# Editing a minibinder against a Bacillaceae helix-turn-helix protein

The target is a helix-turn-helix protein from Bacillaceae.

Target sequence: MRQKEKSNQFAIFLYNARLERGWSLREAGMRTGLEPSYINRLERGKRINPSVSTIQSLAVAFQVEMIDLAELVLQTLEKEKNNH

Starting binder: MEELEAALEELREFLRRHASEASPTLSRILEFILENRANVGRTLELLRRVFGGDEEFERIAARIEEAMR

All structures and effects described here are computed predictions, and none comes from a binding experiment.

## Round 1

Editing the binder from T to I at position 25 and L to Y at position 46 is predicted to weaken binding greatly. In the starting design, T25 on helix 2 rests against target N49 and P50, and L46 on helix 3 against target I67, E71 and L74. The variant cannot be placed reliably, and neither edit can be blamed alone.

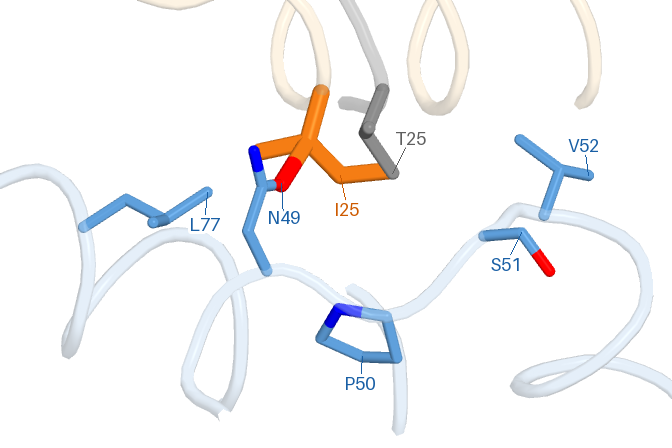
T to I at position 25, with the old side chain gray, the new one orange, and target residues including N49 and P50 blue. Here and below, any dashes link polar atoms that lie close in one sampled model; the text follows the consensus of the predictions, so the two can differ.

## Round 2

R to K at position 49 leaves predicted binding about the same. Lysine keeps the salt bridge to target E71 and the packing on L74, but loses contact with E78. Either positive side chain appears to serve, and the binder keeps R49.

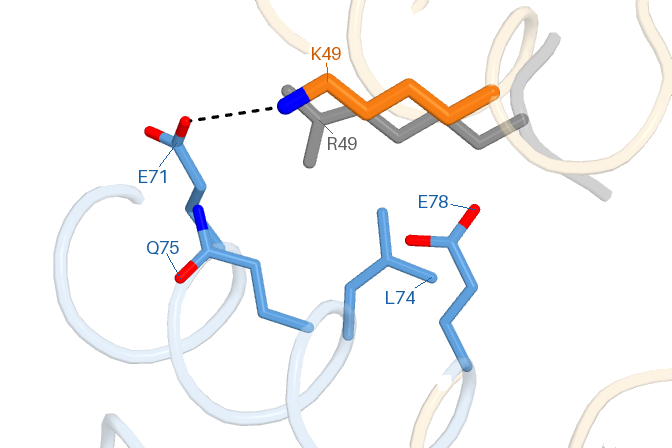
R to K at position 49, beside target E71, L74 and E78.

## Round 3

For L to V at position 30, the predicted effect is negative. Binder L30 only grazes target A70, and the variant's placement is uncertain, so contacts do not explain the loss. Leucine may instead support the binder's own fold.

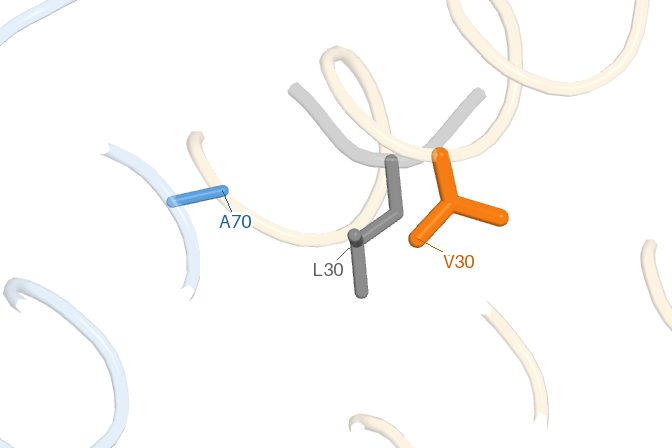
L to V at position 30, near target A70.

## Round 4

L to M at position 46 has a neutral predicted effect. Methionine keeps leucine's contacts with target I67, E71 and L74 and adds A70. A flexible hydrophobic chain seems to fit, but the extra contact brings no clear gain, so leucine stays.

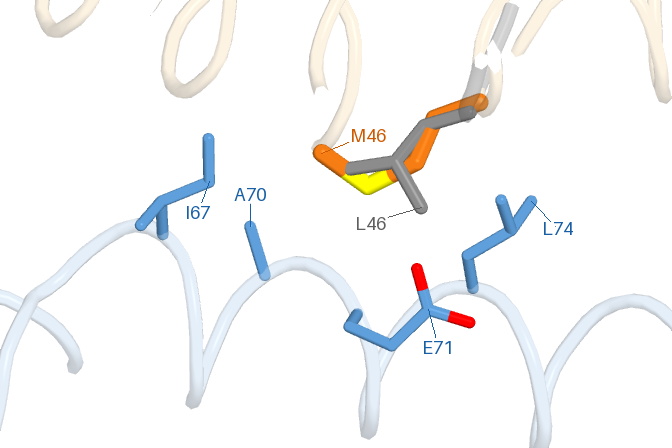
L to M at position 46, with target I67, A70, E71 and L74.

## Round 5

Together, F to Y at position 32 and L to S at position 46 are predicted to weaken binding. Binder F32 lies against target V52 and M66, and no dependable arrangement emerges after the edits. Both put hydroxyl groups at largely hydrophobic contacts, and serine also removes bulk, so either could be responsible.

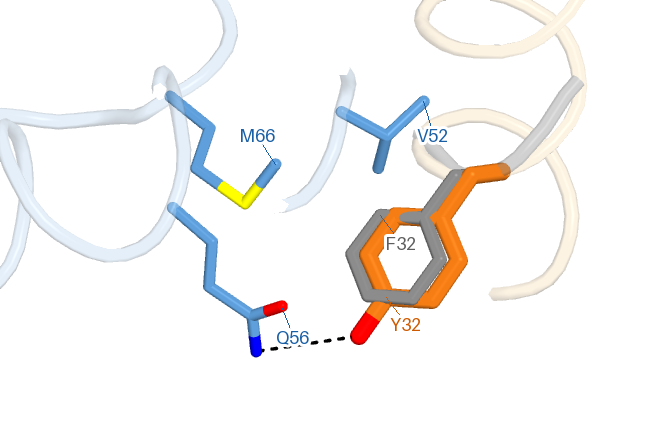
F to Y at position 32, near target V52, Q56 and M66.

## Round 6

I to R at position 29 has a strongly negative predicted effect. The isoleucine, on helix 2, packs against target V52 and I55. Arginine's contacts are unresolved, but a long, charged chain probably suits this hydrophobic spot poorly.

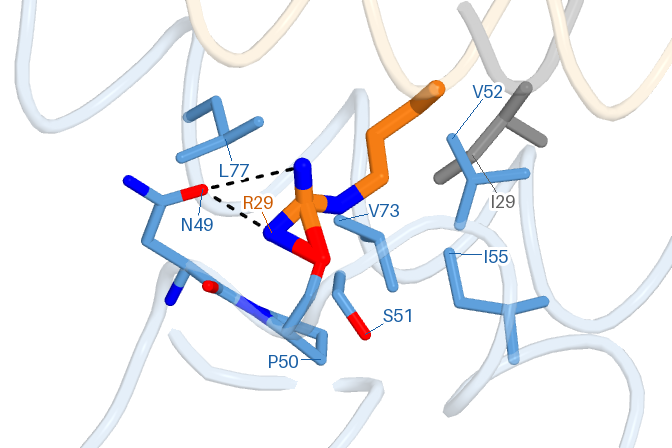
I to R at position 29, with target residues including V52 and I55.

## Round 7

Combining L to N at position 26, N to E at position 39 and R to H at position 49 is predicted to weaken binding sharply. Beforehand, binder L26 covers target A70, L74 and L77, binder N39 touches target I67, and binder R49 pairs with target E71. The new complex is uncertain, though lost hydrophobic packing and a lost salt bridge are plausible costs.

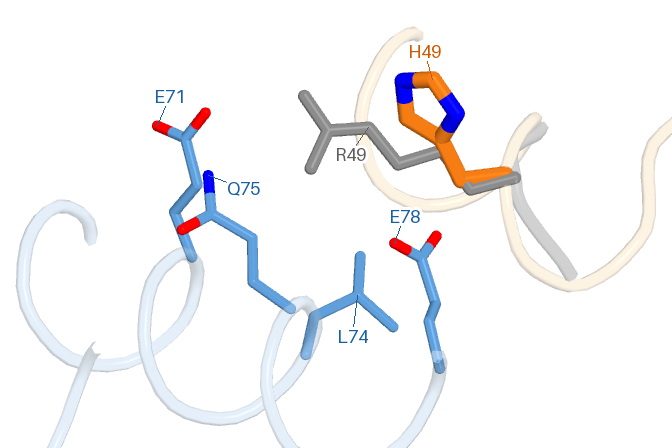
R to H at position 49, overlaid on the earlier design's pose near target E71, L74 and E78.

## Round 8

With T to I at position 25, R to N at position 28 and R to Y at position 42, the predicted effect is strongly negative. Binder R28 only brushes target V52, whereas binder R42 forms salt bridges with target D68 and E71. Tyrosine cannot supply that charge, but with three edits and no reliable placement, the cause remains open.

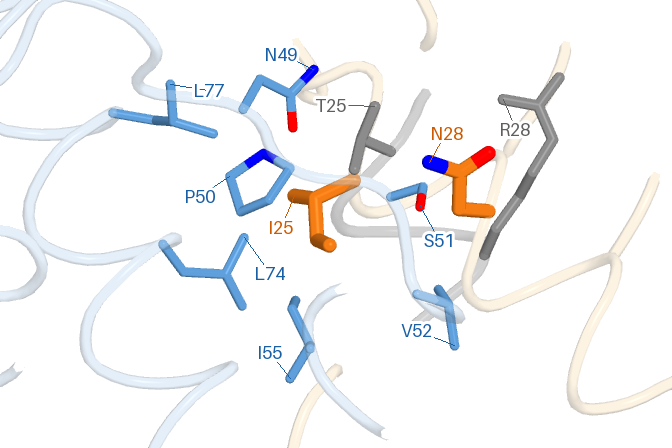
T to I at position 25 and R to N at position 28, near target N49, P50 and V52.

## Round 9

T to W at position 25, N to E at position 39 and T to L at position 43 are predicted to weaken binding greatly. Binder T25 meets the target loop at N49 and P50, while binder N39 and, marginally, T43 touch target I67. The new contacts are unknown, though tryptophan may crowd the loop. The starting sequence remains the best design so far.

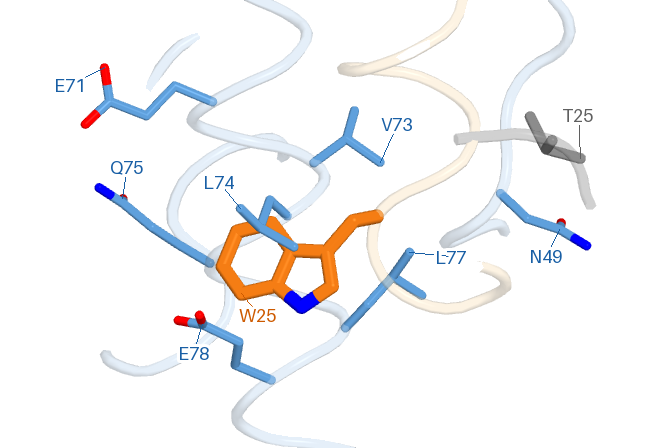
T to W at position 25, overlaid on the earlier design's pose with target N49, L74 and L77.

## Round 10

T to N at position 25 and I to T at position 29 are predicted to strengthen binding, and both are carried forward. Binder N25 keeps the packing on target N49 and P50, adds S51, and hydrogen bonds to the N49 backbone. Binder T29 holds target I55 but loses V52. Elsewhere, binder F32 gains target Q56 and binder L26 loses target L77.

An amide suits a loop whose backbone groups are free to hydrogen bond. That may explain the gain, although the two edits are not tested separately.

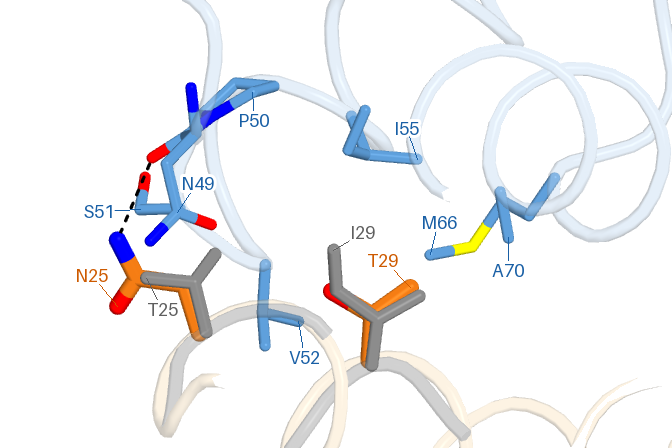
T to N at position 25 and I to T at position 29, with target N49, P50, S51, V52 and I55.

## Round 11

The predicted effect of R to Y at position 28, T to F at position 29 and R to Y at position 42 is strongly negative. The variant finds no convincing position on the target. A ring may be too large where binder T29 meets target I55, and replacing binder R42 removes the charge that pairs with target D68 and E71.

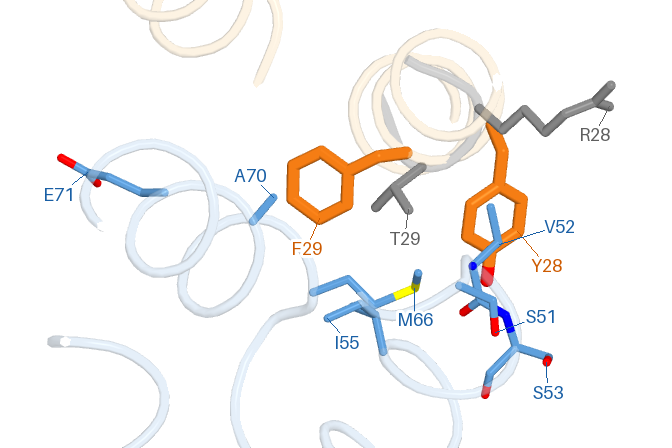
T to F at position 29 and R to Y at position 28, overlaid on the earlier design's pose near target V52 and I55.

## Round 12

F to V at position 32 is predicted to strengthen binding and joins the best design so far. Valine keeps the contacts with target V52 and M66 and gives up Q56, while binder T29 gains target V52. The smaller hydrophobic side chain may let helix 2 settle more snugly.

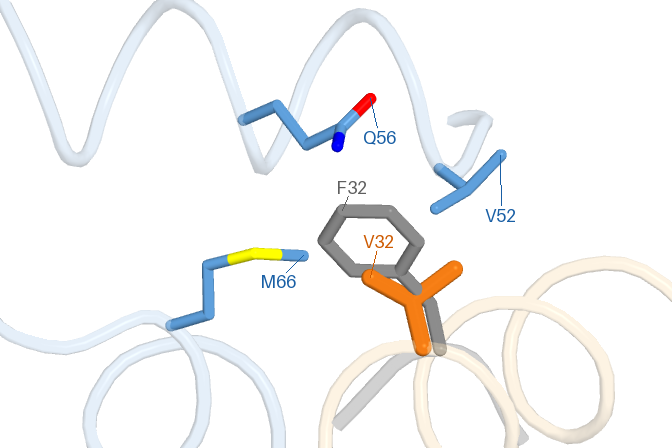
F to V at position 32, beside target V52, Q56 and M66.

## Round 13

Pairing E to P at position 21 with N to H at position 39 is predicted to weaken binding. Binder position 21 has no stable target contact in either form, and histidine touches target I67 as asparagine does. The contacts offer no explanation, though proline might disturb helix 1.

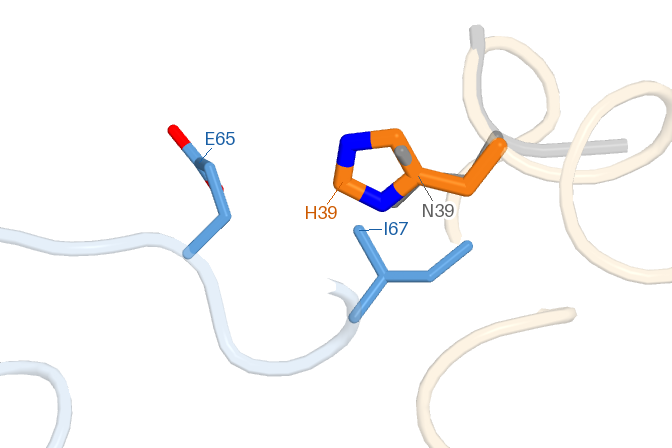
N to H at position 39, near target E65 and I67.

## Round 14

For L to I at position 30 with L to F at position 46, the predicted effect is negative. Binder position 30 loses its faint touch on target A70, and position 46 trades target I67 for A70. Binder V50 gains target L74, while binder R49 stops packing on target E78. The ring may shift helix 3, or the β-branched isoleucine may fit poorly, as valine might in round 3.

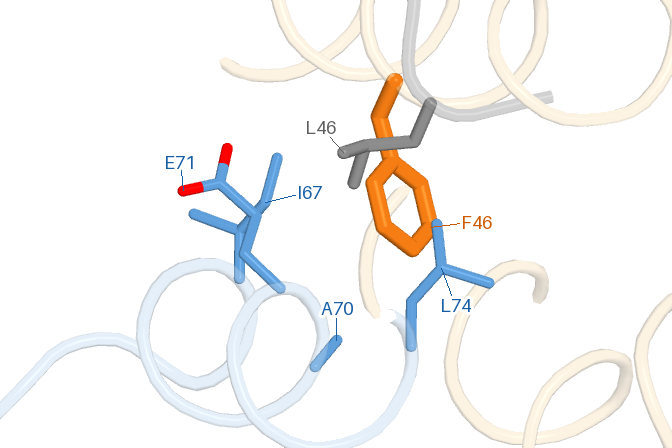
L to F at position 46, with target I67, A70, E71 and L74.

## Round 15

A to L at position 22, A to R at position 38 and N to H at position 39 are predicted to strengthen binding greatly, and all three are kept. Neither alanine has a lasting target contact. Now binder L22 lightly touches target L74 and L77, binder R38 forms a salt bridge with target E65, and binder H39 packs on target E65 as well as I67.

Engaging this acidic loop residue plausibly extends the interface. No edit is isolated, however, and the same histidine appears in round 13's unfavorable pair.

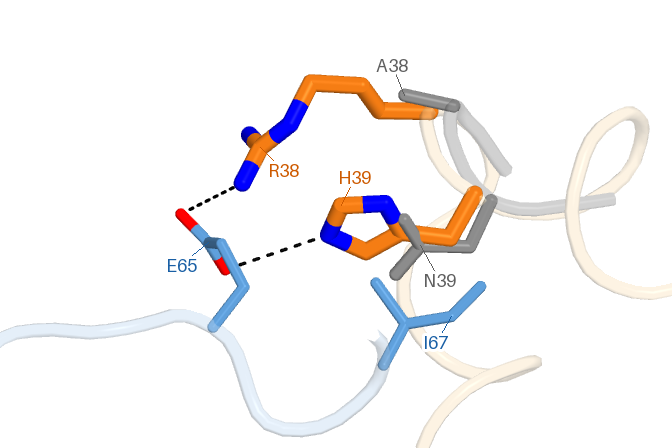
N to H at position 39 and A to R at position 38, beside target E65 and I67.

## Round 16

T to Y at position 29 has a strongly negative predicted effect. Tyrosine keeps target V52 and I55, adds P50, A70 and V73, and hydrogen bonds to the P50 backbone, as binder N25 now does too. Yet binder N25, L26 and V32 lose their packing on target S51, V73 and V52, respectively. The ring probably makes its contacts by displacing its neighbors.

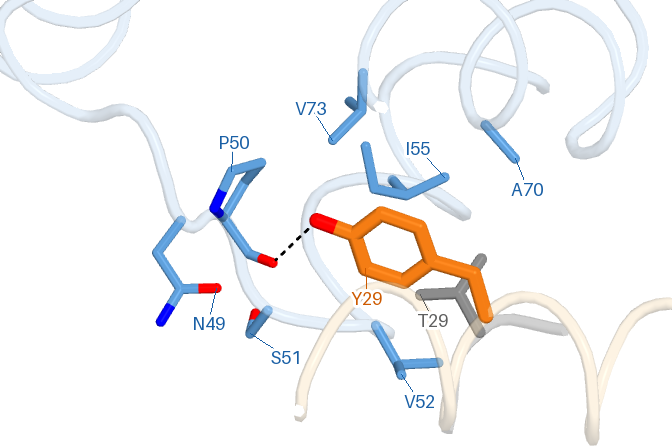
T to Y at position 29, among target P50, V52, I55, A70 and V73.

## Round 17

R to E at position 28, F to Y at position 51 and E to P at position 55 leave predicted binding essentially unchanged and are not kept. Binder position 28 packs on target V52 with either charge, suggesting that charge matters little there. The other two positions make no steady target contact. A new hydrogen bond from the binder's E21 backbone to target K81 brings no evident benefit.

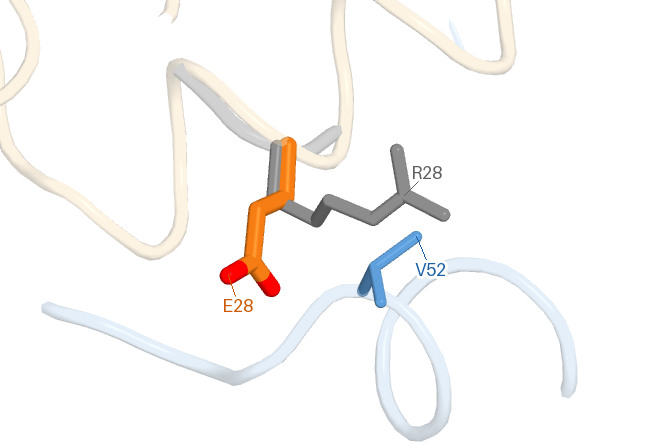
R to E at position 28, beside target V52.

## Round 18

V to A at position 32 with I to L at position 33 is predicted to weaken binding. Alanine loses target M66 and scarcely reaches V52, while leucine retains target M66 and I67. Binder L26 gains target L77, but binder R28 and L46 lose target V52 and I67, respectively. Alanine is probably too small, though the leucine may contribute.

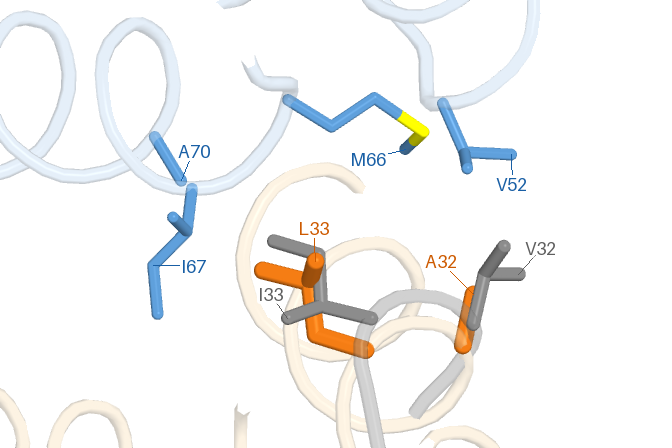
I to L at position 33 and V to A at position 32, with target V52, M66 and I67.

## Round 19

The predicted effect of A to R at position 6, E to D at position 35 and E to R at position 58 is neutral, and none is kept. These positions have no stable target contact before or after, which likely explains the tolerance. The hydrogen bond between the binder's E21 backbone and target K81 appears again.

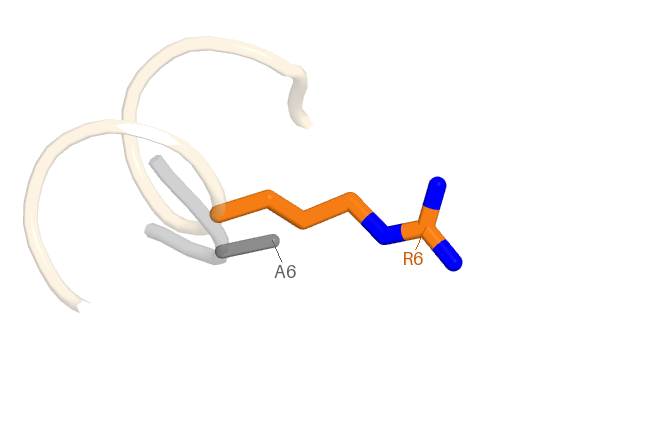
A to R at position 6, with no target residue close enough to draw.

## What this target wants from a binder

The best design overall carries the edits of rounds 10, 12 and 15 and is predicted to bind far more strongly than the start.

Final binder: MEELEAALEELREFLRRHASELSPNLSRTLEVILENRRHVGRTLELLRRVFGGDEEFERIAARIEEAMR

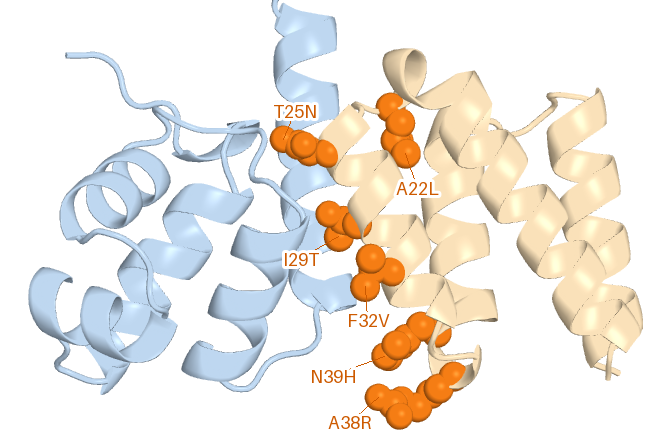
The final complex, with the target pale blue, the binder pale orange, and side chains that differ from the start as orange spheres.

The predictions favor a core of moderately sized aliphatic side chains. Binder L26 covers target A70, V73 and L74, binder V32 and I33 cover target V52, M66 and I67, and binder L46 meets target I67, E71 and L74. Valine outperforms phenylalanine at position 32, and methionine is tolerated at 46. Position 29 favors a compact residue such as threonine against target V52 and I55.

Around that core, the predictions favor polar partners. Binder S23 and N25 hydrogen bond to target N49. On helix 3, binder R38 pairs with target E65, binder R42 with target D68 and E71, and binder R49 with target E78, while binder H39 packs on target E65 and I67.

The clearest binder edits to avoid are arginine or tyrosine at position 29 and valine at 30. Combined edits also argue, less firmly, against large hydrophobic residues at 25, a polar one at 26, alanine at 32, and aromatic rings at 42 or 46. Added contacts alone do not ensure stronger predicted binding, especially when neighboring residues lose theirs.